# Mutating a minibinder against a DUF3253 domain protein

The starting design is a 94-residue minibinder that rests its third and fourth helices against a DUF3253 domain-containing protein from Labrys. All structures and changes in binding described here come from computation, not experiment.

Target: MVDKDILEQTALRLITALPVGKTLAPADIAQEIAGKASDQWGPLMQPLRRVAVRLAKEGRLVIYRKGQPADPDDFKGVYRLGPVRMD

Starting design: SLREEFDEALEELEEAIKRGDAKKVRKMIKKHRRILQAYLERGMLYKGYGVIYEIVNVLAEEMEETENEEILELIDEAYDVADEYDFKVEKALQ

A model of the two together, with the target as the first chain:
Amino acid sequence: MVDKDILEQTALRLITALPVGKTLAPADIAQEIAGKASDQWGPLMQPLRRVAVRLAKEGRLVIYRKGQPADPDDFKGVYRLGPVRMD
Amino acid sequence: SLREEFDEALEELEEAIKRGDAKKVRKMIKKHRRILQAYLERGMLYKGYGVIYEIVNVLAEEMEETENEEILELIDEAYDVADEYDFKVEKALQ
């Protein structure tokens, strides 16, 4: 069983480690936690989406749809995650 | 196998995008839709999560590399294929 704190900690760790200008897939986060077998990491995708939405609302990551920042309150479909821009 | 069919189709899609072959890209989008439908029909919902995000990884990378407007429109269409699968998995898991 994976709790939301591990999902959050892993998401933020992997996002922080990204090269500048890059994003990552939520599947990368799920695989980091549960390994490469899809029936092990796949169940993490739904709770991970909820965690990602919360983190985006808190300003701690950005959700991307088709290469563009998305509204965490109003997006559907596949997505990627990236760091908050620090200008 | 279905996985091997997907691996081959994704490689062909990526190569077609890189060379700007819009006709081939359209064919590969249709093929990916059929492959994802097979994942659904066989009840392989979580395996299909894997394949749609492999598609998205290719699309995200290639979207930054091309200025070809026709190819960019086809990349957007390919995203819709992944989205359609994602919606169907969410519905099936409810």
């Amino acid at each position: 069983m994976v709790d939301k704190d591990i999902l959050e900690q892993t998401a933020l760790r992997l996002i922080t480690a990204l090269p500048v200008g890059k994003t990552l897939a939520p599947a990368d986060i799920a695989q980091e936690i549960a390994g490469k077998a899809s029936d092990q990491w796949g169940p993490l995708m739904q709770p991970l989406r909820r965690v990602a939405v919360r983190l985006a609302k808190e300003g701690r990551l950005v959700i991307y749809r088709k290469g563009q920042p998305a509204d965490p309150d109003d997006f559907k479909g596949v997505y990627r995650l990236g760091p908050v821009r620090m200008d | 196998s279905l996985r091997e069919e997907f691996d081959e189709a994704l490689e062909e899609l990526e190569e077609a995008i890189k060379r700007g072959d819009a006709k081939k890209v359209r064919k590969m989008i249709k093929k990916h839709r059929r492959i994802l439908q097979a994942y659904l029909e066989r009840g392989m919902l979580y395996k299909g999560y894997g394949v749609i995000y492999e598609i998205v990884n290719v699309l995200a990378e290639e979207m930054e590399e091309t200025e070809n407007e026709e190819i960019l429109e086809l990349i957007d269409e390919a995203y819709d294929v992944a989205d359609e699968y994602d919606f169907k998995v969410e519905k099936a898991l409810q």

Binder helix 3 runs from the target's helical S38–Q46 stretch, past P26 and A27, to V78 and R80. Helix 4 lies along the target loops carrying R65, K66 and K76–V78. Each candidate is built on, and compared with, the baseline, meaning the best design so far.

## Y53W

The complex bearing Y53W is predicted to be tighter than the starting one. In helix 3, the tyrosine contacts target P26, A27, M45 and V78 and hydrogen-bonds to the backbone of target Y79. Tryptophan gives up that bond but keeps the packing and extends it to target A25, W41 and Y79. Its larger ring probably fills this mostly nonpolar pocket better. Y53W becomes the baseline.

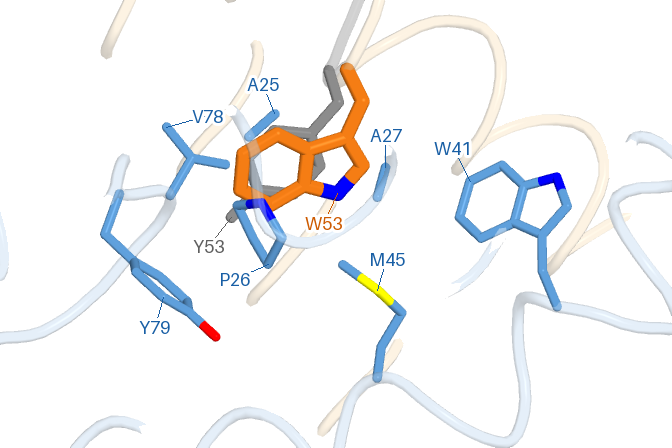
Y53W with target A25, P26, A27, W41, M45, V78 and Y79, showing the old side chain in gray, the new in orange and target residues in blue. Dashes in these pictures mark polar contacts in a single prediction; the text goes by what most predictions agree on, which may be fewer bonds.

## V25T

In the model, the V25T variant binds about as favorably as the baseline. Neither side chain at this helix 2 position makes lasting contact with the target, and the mutation is dropped.

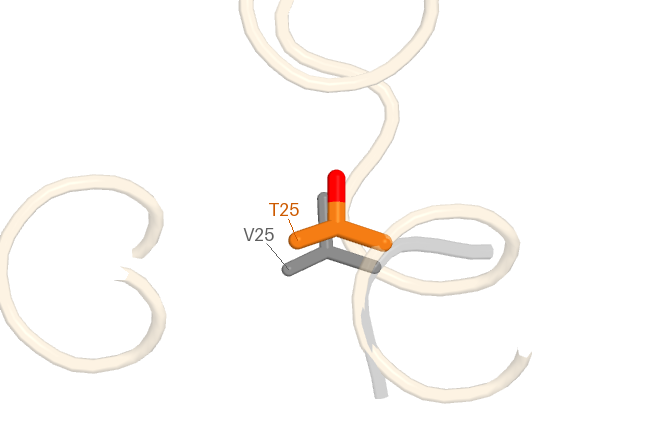
V25T, with no target residue near enough to draw.

## Y49R

With Y49R, the binder is expected to hold the target about as tightly. The helix 3 tyrosine lies against target W41, G42 and M45, whereas arginine only grazes W41 and M45. That packing seems dispensable here, but the baseline stays.

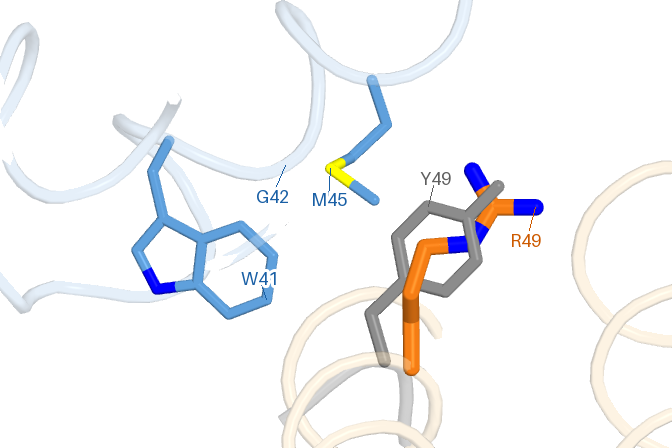
Y49R beside target W41, G42 and M45.

## Y49R and D83S

The complex bearing Y49R and D83S is predicted to be far looser. The arginine now just brushes target P43 and Q46. In helix 4, serine loses everything D83 provides: a salt bridge to target R65, packing on G77 and a hydrogen bond to the V78 backbone. Since Y49R alone is tolerated, D83S is the likely cause.

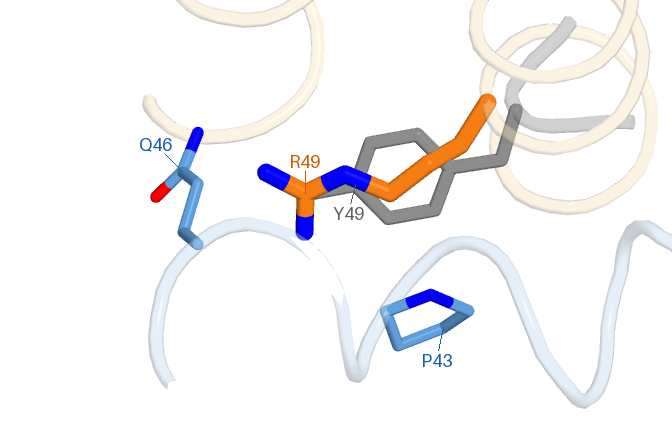
Y49R near target P43 and Q46, with the old binder overlaid on the new pose.

## D83Y

The D83Y variant is computed to bind far less favorably. Tyrosine trades the aspartate's salt bridge and hydrogen bond for contact with target R49 and K76, and the binder shifts. Both replacements suggest that this site needs a compact, negatively charged side chain.

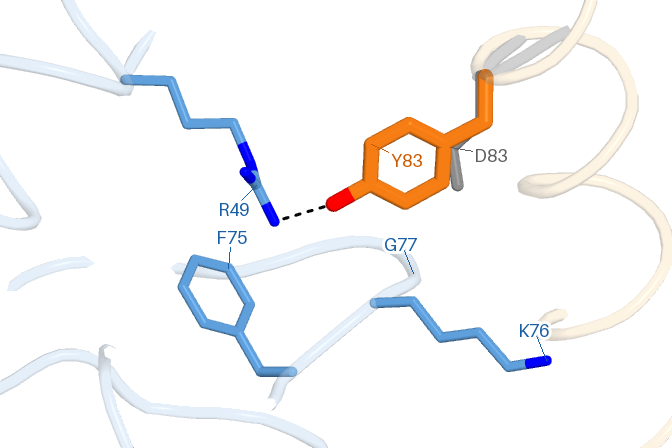
D83Y with target R49, F75, K76 and G77, with the old binder overlaid on the new pose.

## E90M

With E90M, predicted binding weakens. The helix 4 glutamate scarcely reaches target Q46, while methionine settles against both M45 and Q46. The added contacts do not explain the loss.

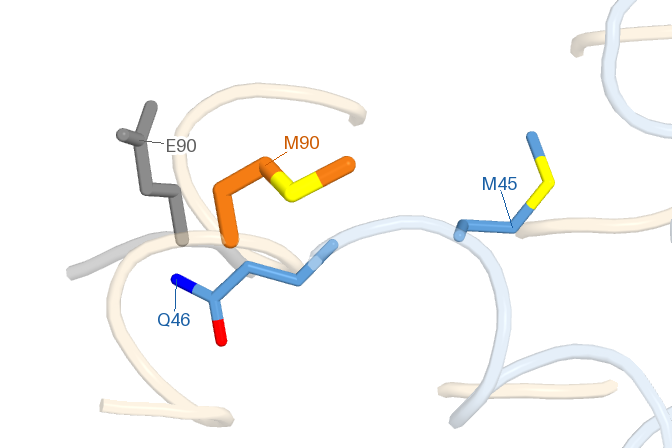
E90M next to target M45 and Q46.

## K47S and M63S

Pairing K47S with M63S gives a much looser modelled complex. Both mutations are in helix 3. Position 47 only skims target S38 before and after, but S63 loses the methionine's contact with target K66. Binder Y49 and W53 also lose contact with target W41. Lost packing may be responsible, though neither mutation is tested alone.

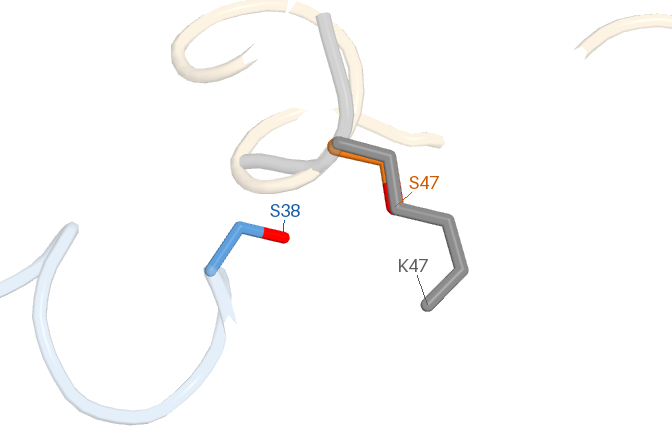
K47S near target S38.

## Y46R and D76S

In the model, the variant with Y46R and D76S binds less favorably. Binder Y46, in helix 3, covers target G42 and P43 and makes a backbone hydrogen bond to S38; arginine retains only the P43 contact. In helix 4, serine replaces the salt bridge from D76 to target K66 with hydrogen bonds. Either the reduced packing or the missing charge could account for the result.

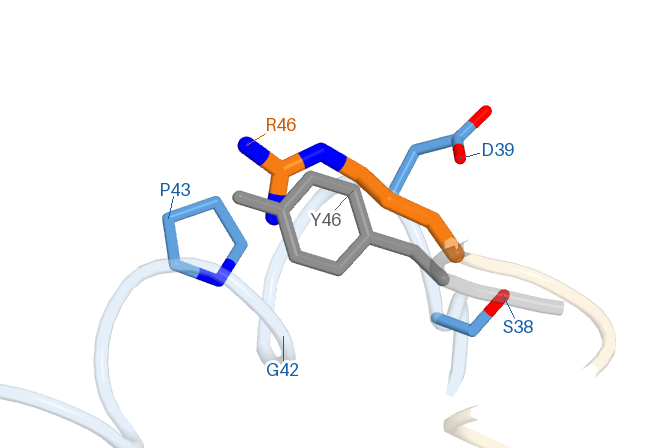
Y46R with target S38, D39, G42 and P43.

## Y79W

With Y79W, the binder is expected to hold the target less tightly. The helix 4 tyrosine rests on target K66 and V78. Tryptophan keeps K66 and hydrogen-bonds to the V78 backbone, but neither it nor binder A82 packs against V78 any longer. The larger ring may disturb a close fit.

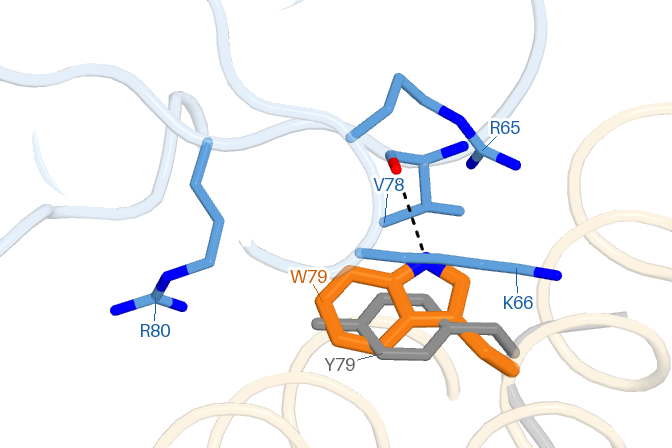
Y79W among target R65, K66, V78 and R80.

## A82F

The complex bearing A82F is predicted to be far looser. The helix 4 alanine sits against target V78, which phenylalanine hardly reaches despite its size. Helix 3 also loses contacts with target A25, S38 and W41, suggesting that the ring does not fit and unsettles the wider interface.

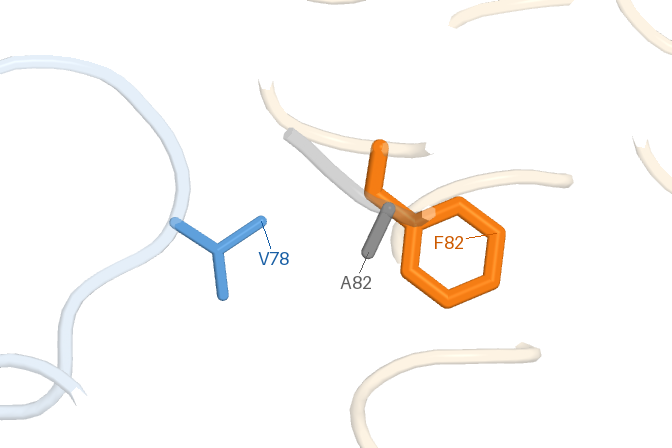
A82F beside target V78.

## Y49W and M63I

The variant with Y49W and M63I is computed to bind less favorably. Tryptophan keeps target G42 and M45 but loses W41, while isoleucine still meets target K66. Elsewhere, binder D83 loses contact with target G77, and binder E64 loses a salt bridge to target K22. The two mutations' effects cannot be separated.

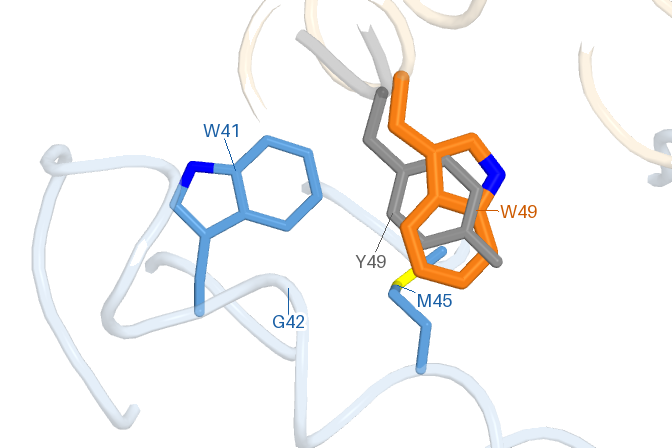
Y49W with target W41, G42 and M45.

## K31E and G50E

With K31E and G50E, predicted binding tightens. Position 31, in helix 2, makes no lasting target contact with either side chain. In helix 3, G50 only grazes target W41, whereas glutamate reaches target S38, packing against it and forming a hydrogen bond. Binder Y46 also packs on S38, although the salt bridge from binder E64 to target K22 is lost. The new hydrogen bond is a plausible contributor, but neither mutation is isolated. Both join Y53W in the baseline.

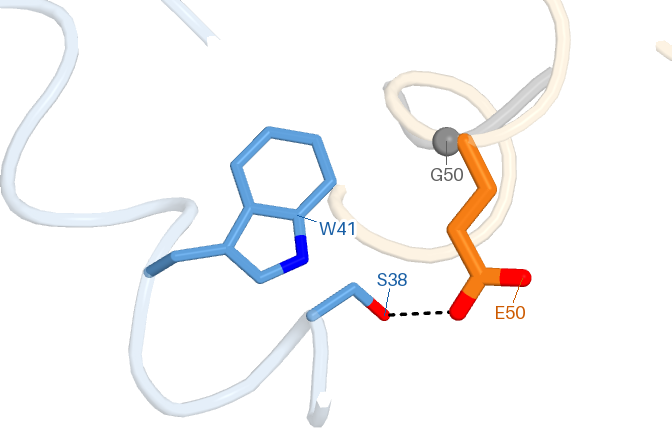
G50E with target S38 and W41.

## N57D and E90D

The modelled complex with N57D and E90D is about as tight as the new baseline. In helix 3, aspartate turns the asparagine's hydrogen bond with target R80 into a salt bridge, but lies near the negative target D28. Attraction and repulsion may cancel. Position 90 still only brushes target Q46, and neither mutation is kept.

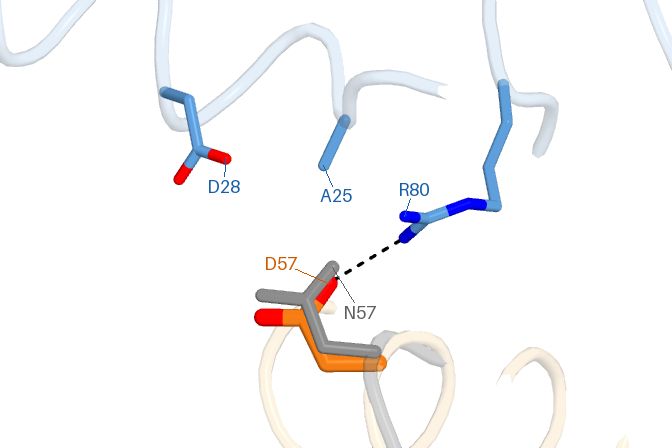
N57D with target A25, D28 and R80.

## L40Y and E90D

In the model, the variant with L40Y and E90D binds about as favorably as the baseline. Position 40, in helix 2, stays clear of the target, and shortening the acid at 90 leaves its marginal contact with target Q46 unchanged. The baseline stays.

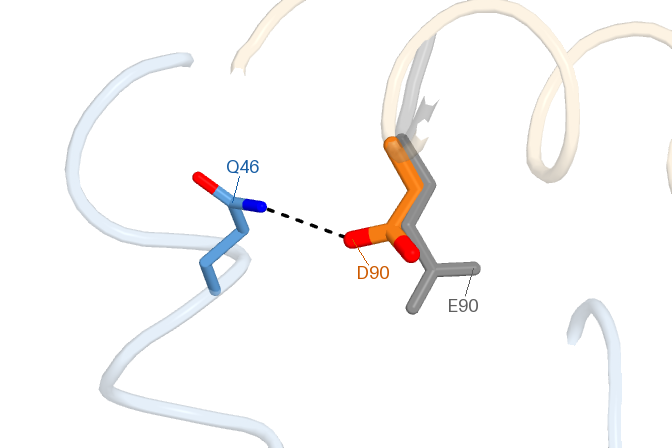
E90D near target Q46.

## A82L

With A82L, the binder is expected to hold the target less tightly. Leucine keeps the alanine's contact with target V78, but binder W53 loses target W41 and binder Y46 loses its hydrogen bond to target S38. Despite new contacts elsewhere, this points, as A82F does, to limited room.

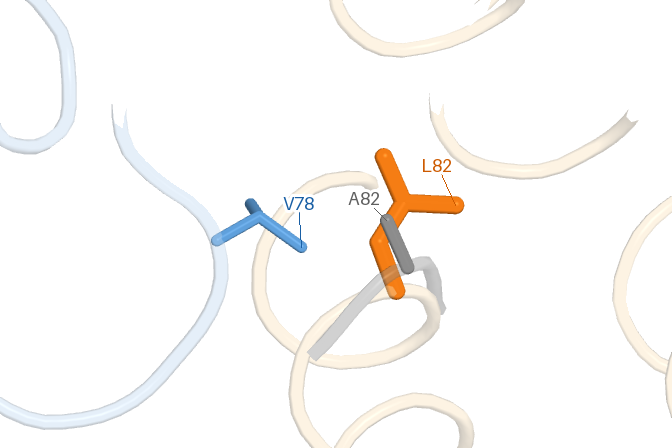
A82L beside target V78.

## V25T and N57D

The complex bearing V25T and N57D is predicted to be about as tight as the baseline. T25 remains off the interface, and D57 again pairs with target R80 while sitting close to target D28. Neither mutation is carried forward.

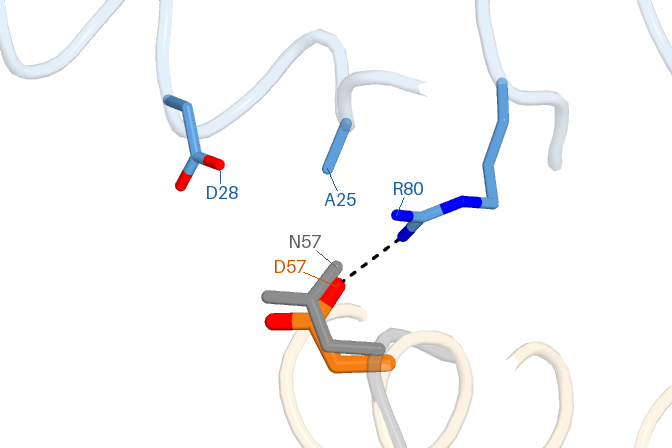
N57D alongside target A25, D28 and R80.

## The resulting design

The best design carries K31E, G50E and Y53W. Its interface is modelled with confidence, and it is predicted to bind far better than the starting design.

Final design: SLREEFDEALEELEEAIKRGDAKKVRKMIKEHRRILQAYLERGMLYKGYEVIWEIVNVLAEEMEETENEEILELIDEAYDVADEYDFKVEKALQ

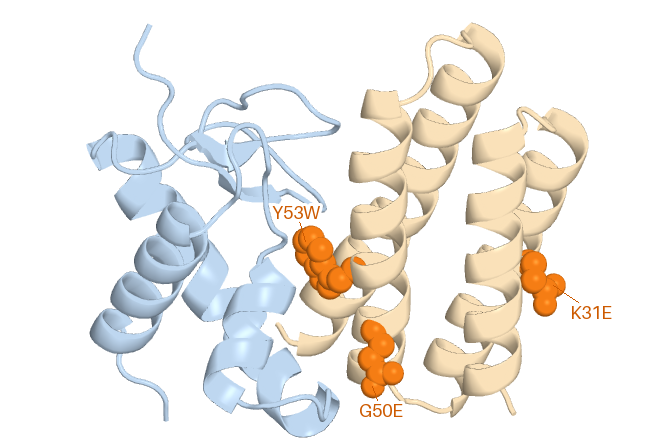
The whole final complex, with the target in pale blue, the binder in pale orange and side chains that differ from the start as orange spheres.

## What the target wants from a binder

The predictions favor a large aromatic side chain at binder position 53, where tryptophan spans the pocket around target P26, W41, M45 and V78. They also favor aspartate at binder 83, pairing with target R65 and bonding to the V78 backbone. Beside target V78, binder 82 does best as a small alanine, and tyrosine suits binder 79 better than tryptophan.

Evidence from paired mutations is less certain. It supports glutamate at binder 50, facing target S38, together with E31. It also supports keeping binder Y46 over target G42 and P43, and binder M63 and D76 against target K66. Binder 49 tolerates arginine, and binder 57 accepts asparagine or aspartate with no predicted gain from the charge.

The changes to avoid are replacing binder D83, adding bulk at 79 or 82, and placing methionine at 90. Extra contacts alone do not ensure tighter predicted binding.